The target is a bacterial HicB-like antitoxin domain protein: MRKTQQLTAIIEREEKGYVSLCPELDIASQGDTIEEARSNLVEALELFFETADPSEIQDRLITEVFITRLEVSVG

The starting design is a 79-residue minibinder: RRSIVFEISKDYARQALALAREHPEYFPLSPEEIALLERLLSTPNDGSAEAEAVRPEAGKLLQVVRRAAREYVREQRRQ

The predicted pose of the binder on its target:
Amino acid sequence: MRKTQQLTAIIEREEKGYVSLCPELDIASQGDTIEEARSNLVEALELFFETADPSEIQDRLITEVFITRLEVSVG
Amino acid sequence: RRSIVFEISKDYARQALALAREHPEYFPLSPEEIALLERLLSTPNDGSAEAEAVRPEAGKLLQVVRRAAREYVREQRRQ
Repeated sequence: MRKTQQLTAIIEREEKGYVSLCPELDIASQGDTIEEARSNLVEALELFFETADPSEIQDRLITEVFITRLEVSVG
Repeated sequence: RRSIVFEISKDYARQALALAREHPEYFPLSPEEIALLERLLSTPNDGSAEAEAVRPEAGKLLQVVRRAAREYVREQRRQ
């Protein structure tokens, strides 16, 4: 049974497609659809875990990411 | 406007070019593909029409290279 790790994906529309970012690891990808951008990011993340130094991974994974919305005053 | 994803894409483009130079049998890039990655590297991260055009095309190629890199790593583990 494979070990799983939860990570954050932020996906935004860019022109005709989508970009995806994992802020914990500064890894990004893209796709023509949201699902493609997400899937391509997963593949990039899995490559990272296959090649990265375990000690480097541990330090990055204890960082928590919180996402919220803010209201600010603008002109 | 600056994009963090654009800067990360430049890092991946440098990596892809290095892989193609060191292991061309696993990472063959055509002259057109090399030019696309070099165009990404030479394009300012400023939100211009040029930046918005080059990043998605380069990104598609970079995803192909990352998939190939994953396969290469798996093959090395079998040996």

The site on the target spans strands, loops and a helix. The strands offer a largely nonpolar surface at Val19, Leu21, Ile27 and Ala28, bordered by Asp26, Ser29 and Gln30, and beside them a loop runs from Glu14 to Gly17. The helix presents Asn40, the nonpolar Ala44 and Leu47, and the acidic Glu43, Glu46 and Glu50.

All structures and effects on binding here are computed, so they are plausible estimates rather than measurements. Each round makes its swaps in the binder, starting from the parent, the best design so far.

Round 1 swaps I8N in the binder's first helix and P56L in its third, and comes out behind in the prediction. Neither the starting design nor the variant can be placed on the target with confidence, so there are no contacts to explain the difference. The starting design remains the parent.

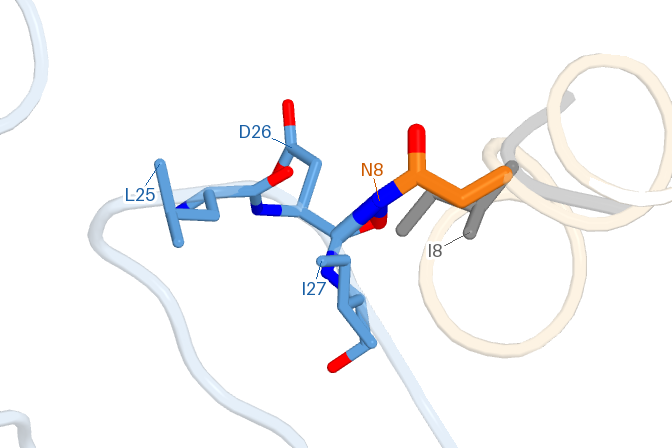
I8N near target Leu25, Asp26 and Ile27, with the old binder laid onto the new pose, the old side chain in gray, the new one in orange and target residues in blue. Dashes in these pictures mark polar contacts in a single prediction; the text follows the consensus of the predictions, so the two can differ.

Round 2 tries A53K and G59N, both in the third helix, and the pair is predicted to be damaging. Small residues give way to larger, polar ones, but the binder still has no reliable position on the target and the cause is unclear. Neither swap is kept.

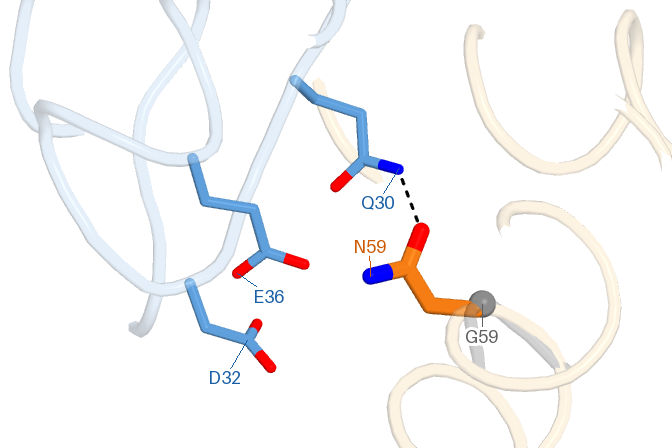
G59N near target Gln30, Asp32 and Glu36, with the old binder laid onto the new pose.

With I8Y and P56W, round 3 comes out far ahead in the prediction. The binder now takes up a well-defined position. Its Tyr8 lies against target Ile27 and Ala28, while Trp56 rests on target Lys16, Gly17, Tyr18 and Gln30 and hydrogen bonds to Gln30 through its own backbone. The broad rings probably cover strand and loop surface that isoleucine and proline could not, and removing proline may also steady the third helix. The swaps share the credit, and both enter the new parent.

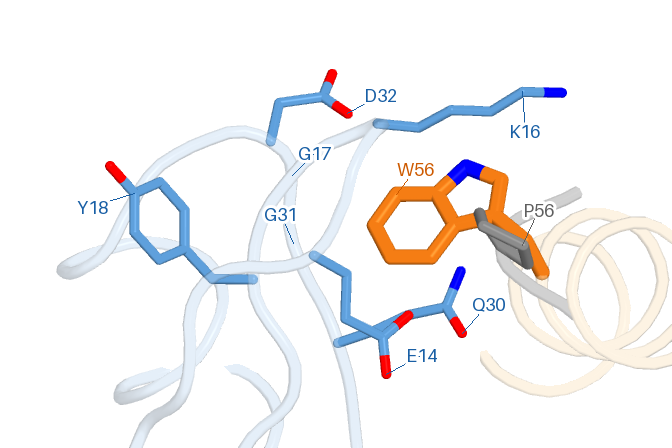
P56W among target Lys16, Gly17, Tyr18 and Gln30.

Round 4 changes the same positions with Y8N and W56R, which are predicted to be severely damaging. The binder no longer docks convincingly. A short amide and a flexible, charged side chain are presumably poor substitutes for the rings that covered the target's strand and loop, though their separate costs are unknown. The parent stands.

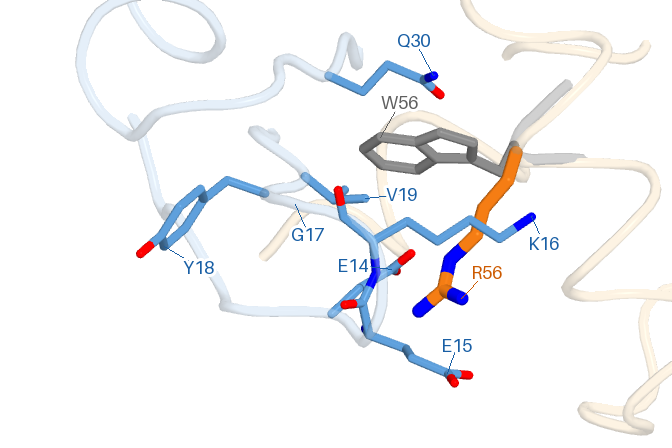
W56R near target Lys16, Gly17, Tyr18 and Gln30, with the variant laid onto the parent's pose.

Y8W and W56S leave round 5 far behind in the prediction. Binder position 8 stays aromatic, yet no dependable pose remains. Serine is probably too small to cover the target surface around Gly17 and Gln30, and tryptophan may also fit poorly where Tyr8 sat. Both swaps are dropped.

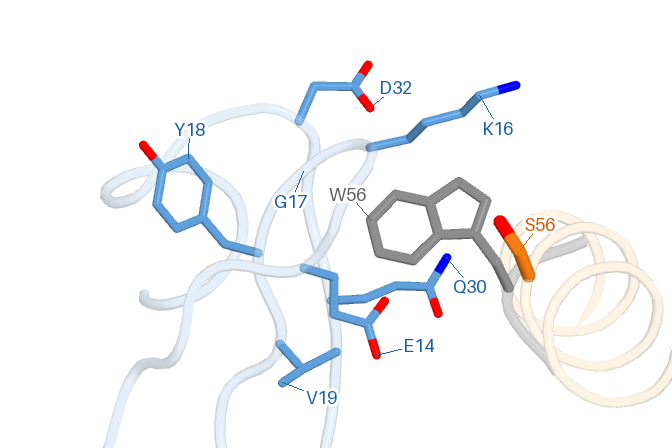
W56S beside target Lys16, Gly17, Tyr18 and Gln30.

Round 6 combines W56V with R67E and is predicted to be highly damaging. In the parent, Arg67 of the third helix hydrogen bonds to target Asn40 and forms a salt bridge with target Glu43. Glutamate would set like charges together there, while valine offers much less packing surface than tryptophan. Either could explain why the binder's placement becomes uncertain, and the parent is retained.

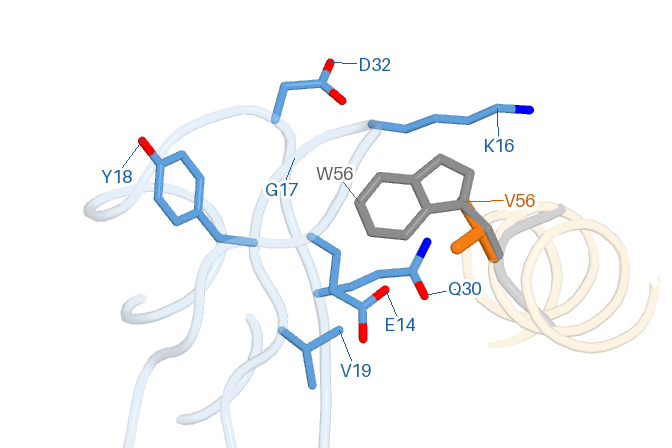
W56V near target Lys16, Gly17, Tyr18 and Gln30, with the variant laid onto the parent's pose.

In round 7, R55H and R67D come out far behind in the prediction. The parent's Arg55 pairs with Glu14 in the target's loop, and its Arg67 with Glu43 on the target's helix. Histidine is shorter and mostly uncharged, and aspartate reverses the charge. Confidence in the pose is lost even with Tyr8 and Trp56 present, suggesting that the rings need support from at least one of these arginines. Neither swap carries forward.

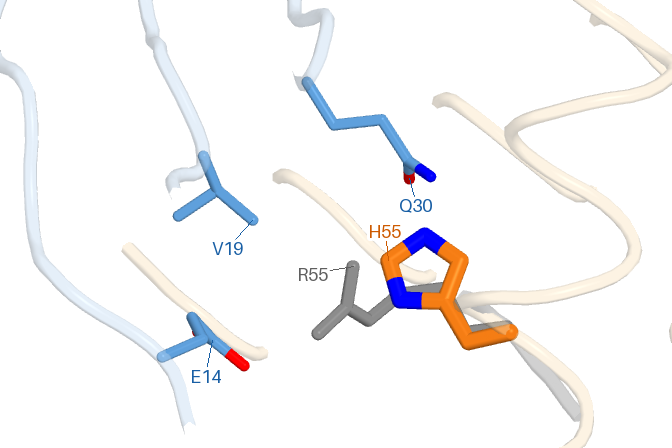
R55H with target Glu14, Val19 and Gln30.

Round 8 pairs W56R with Q63R, and the predicted damage is large. Besides removing the tryptophan ring, it replaces binder Gln63, which hydrogen bonds to the backbone of target Gln30 and to target Asn40. The variant has no trustworthy pose and is set aside. Every variant that gives up Trp56 has fared this way, which points to its importance, although each carries a second swap.

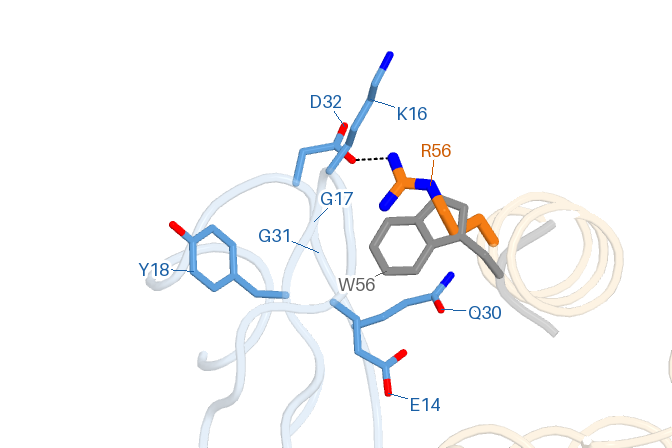
W56R beside target Lys16, Gly17, Gln30 and Asp32.

Round 9 makes R66K and R70Y, further along the third helix, and comes out behind in the prediction. Lys66 keeps the contact with target Ala44 and adds a hydrogen bond to the backbone of target Ala28. Tyr70 still touches target Leu47 and Glu50, but cannot form the salt bridges that arginine made with Glu46 and Glu50. Losing that charge pairing is a likely cost, and the parent stays as it is.

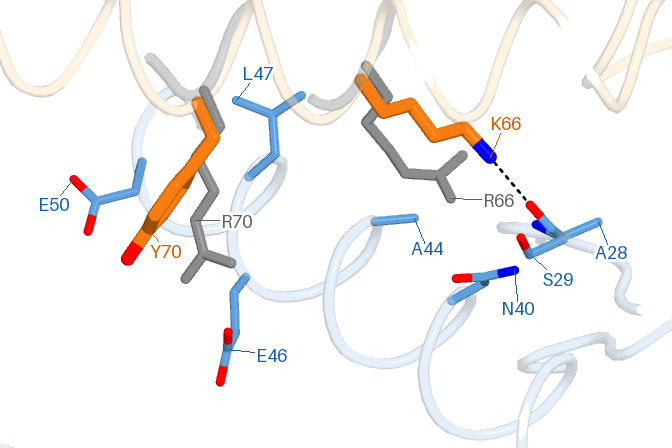
R66K and R70Y with target Ala28, Ala44, Glu46, Leu47 and Glu50.

The swaps of round 10, Y8Q and E57Y, are predicted to be tolerated, with little change overall. Gln8 reaches target Ile27 but not Ala28, and Tyr57 lies against target Lys16 where glutamate had formed a salt bridge. Elsewhere, binder Lys60 gains a salt bridge with target Asp32, and Trp56 loses touch with target Tyr18. Gains and losses may cancel, and a ring at position 8 appears dispensable in this setting. The parent is unchanged.

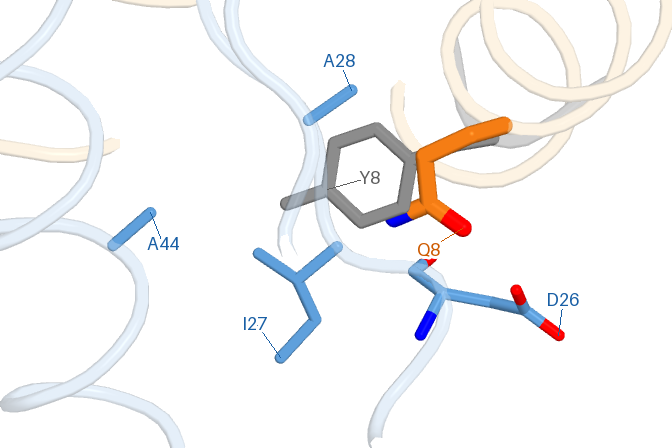
Y8Q next to target Asp26, Ile27 and Ala28.

Round 11, with R70K and R77S, comes out about level in the prediction. Lys70 preserves the salt bridges to target Glu46 and Glu50 and lies along Glu43 and Leu47, supporting the idea that positive charge is what matters there. Near the binder's end, Ser77 gives up arginine's packing on target Glu50 and its hydrogen bond to that residue's backbone, at little apparent cost. The swaps are not adopted.

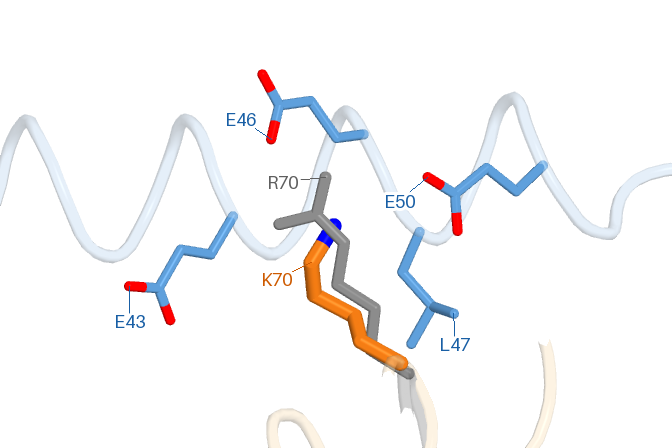
R70K among target Glu43, Glu46, Leu47 and Glu50.

R66K and R70W, in round 12, are predicted to be very damaging. The parent's contacts with target Ala44, Glu46, Leu47 and Glu50 give way to an uncertain pose. This variant differs from that of round 9 only at binder position 70, so tryptophan fares worse than tyrosine there. Both remove the charge, and the bulkier ring may also be harder to accommodate. The parent holds.

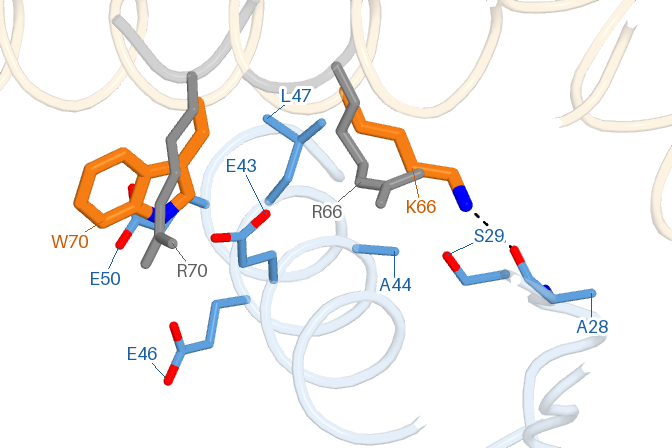
R70W and R66K near target Ala44, Glu46, Leu47 and Glu50.

Round 13 introduces S9F in the first helix and A69Y in the third, and comes out ahead in the prediction. Ser9 had no consistent contact, whereas Phe9 lies on target Ala28 and Ser29. Ala69 only grazed target Leu47, and Tyr69 now packs against it. Both rings seem to fill space that small residues left open, though their contributions cannot be separated. Binder Trp56 loses its contact with target Tyr18, but the variant becomes the parent.

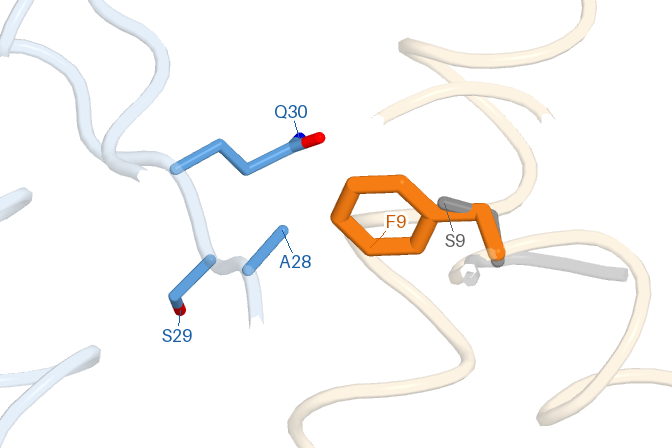
S9F against target Ala28, Ser29 and Gln30.

Round 14 tests Y8F and Q63E, and the prediction is essentially unchanged. Phe8 covers target Ile27 and Ala28 as tyrosine did, so that packing does not seem to need the hydroxyl. Glu63 keeps a hydrogen bond to target Ser29 but loses those that glutamine made to Asn40 and the Gln30 backbone. Binder Arg66 may compensate, with a new hydrogen bond to the backbone of target Asn40 and a salt bridge to Glu43. The round 13 design remains the parent.

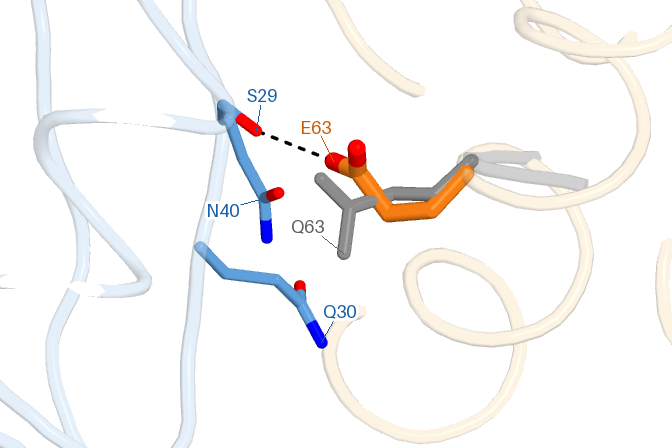
Q63E with target Ser29, Gln30 and Asn40.

In round 15, Q63E and R66Q are predicted to be advantageous. Glu63 retains only a hydrogen bond to target Asn40. Gln66 packs against target Ala44 and Leu47 as arginine did, without the hydrogen bond to Ser29. Contacts also shift near the binder's N terminus: Ser3 gains a hydrogen bond to target Glu14, and Ile4 leaves target Asp26 and meets Glu12 and Val19. Meanwhile binder Val5 loses target Leu21, and Tyr8 loses target Ile27. The contacts at the swapped positions do not explain the gain, which may come from this change in seating. Both swaps pass into the new parent.

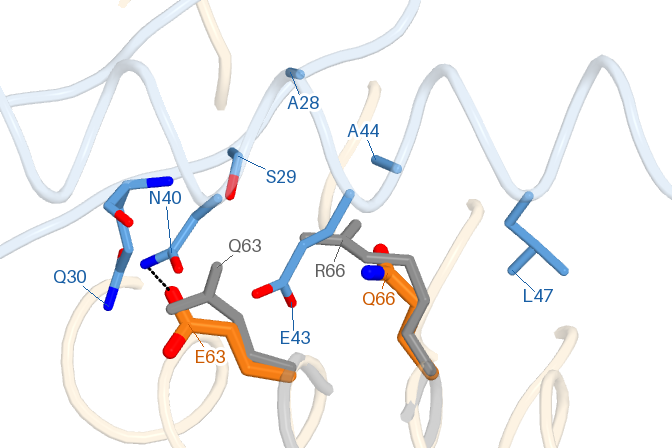
R66Q and Q63E with target Ser29, Gln30, Asn40, Ala44 and Leu47.

Round 16 swaps V5I and R77M and falls far behind in the prediction. In the first helix, Ile5 adds target Leu21 to valine's contacts with Val19 and Ala28. Met77 loses the hydrogen bond to the backbone of target Glu50 and finds no lasting partner. The contacts that binder Ser3 and Ile4 had just gained disappear, while Ile4 returns to target Asp26, Tyr8 returns to target Ile27, and Glu57 pairs with target Lys16. Since losing Arg77 was tolerated in round 11, the extra bulk at position 5 may be disturbing the seating, but neither swap is tested alone. Both are discarded.

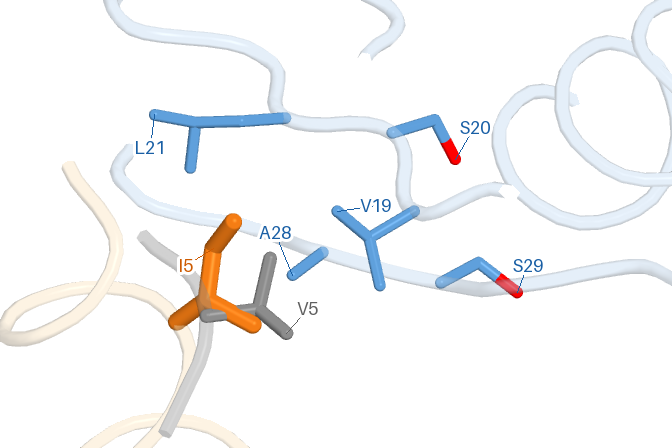
V5I beside target Val19, Leu21 and Ala28.

The best design overall is that of round 15, which carries I8Y, S9F, P56W, Q63E, R66Q and A69Y and comes out far ahead of the start, with a confidently predicted interface: RRSIVFEYFKDYARQALALAREHPEYFPLSPEEIALLERLLSTPNDGSAEAEAVRWEAGKLLEVVQRAYREYVREQRRQ

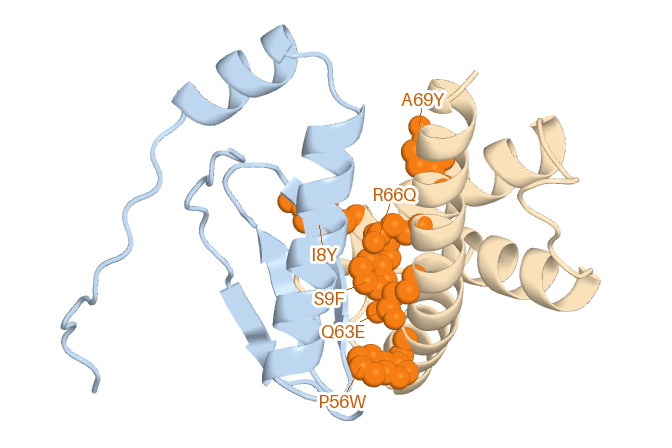
The whole final complex, with the target in pale blue, the binder in pale orange and the side chains that differ from the start as orange spheres.

Against this target, the predictions favor broad nonpolar packing supported by positive charges. At binder position 56 they favor tryptophan, spread over target Lys16, Gly17, Gln30 and Gly31. Variants replacing it with arginine, serine or valine all fall far behind. On the target's strands, binder Ile4 and Val5 cover Val19, while Tyr8, Phe9 and Tyr12 gather around target Ala28. Position 8 has some latitude, since variants with phenylalanine or glutamine there hold level, whereas enlarging Val5 calls for caution.

Along the target's helix, the favored arrangement has binder Gln66 and Tyr69 against Leu47, and a hydrogen-bonding residue at binder position 63, glutamate in the best design, facing Asn40. The target's glutamates call for long, positive side chains on the binder: Arg55 for Glu14, Arg67 for Glu43, and arginine or lysine at position 70 for Glu46 and Glu50. These preferences are inferred from paired swaps, but the predictions consistently disfavor variants that give up Trp56, put an acid at position 67, or trade the charge at position 70 for an aromatic ring.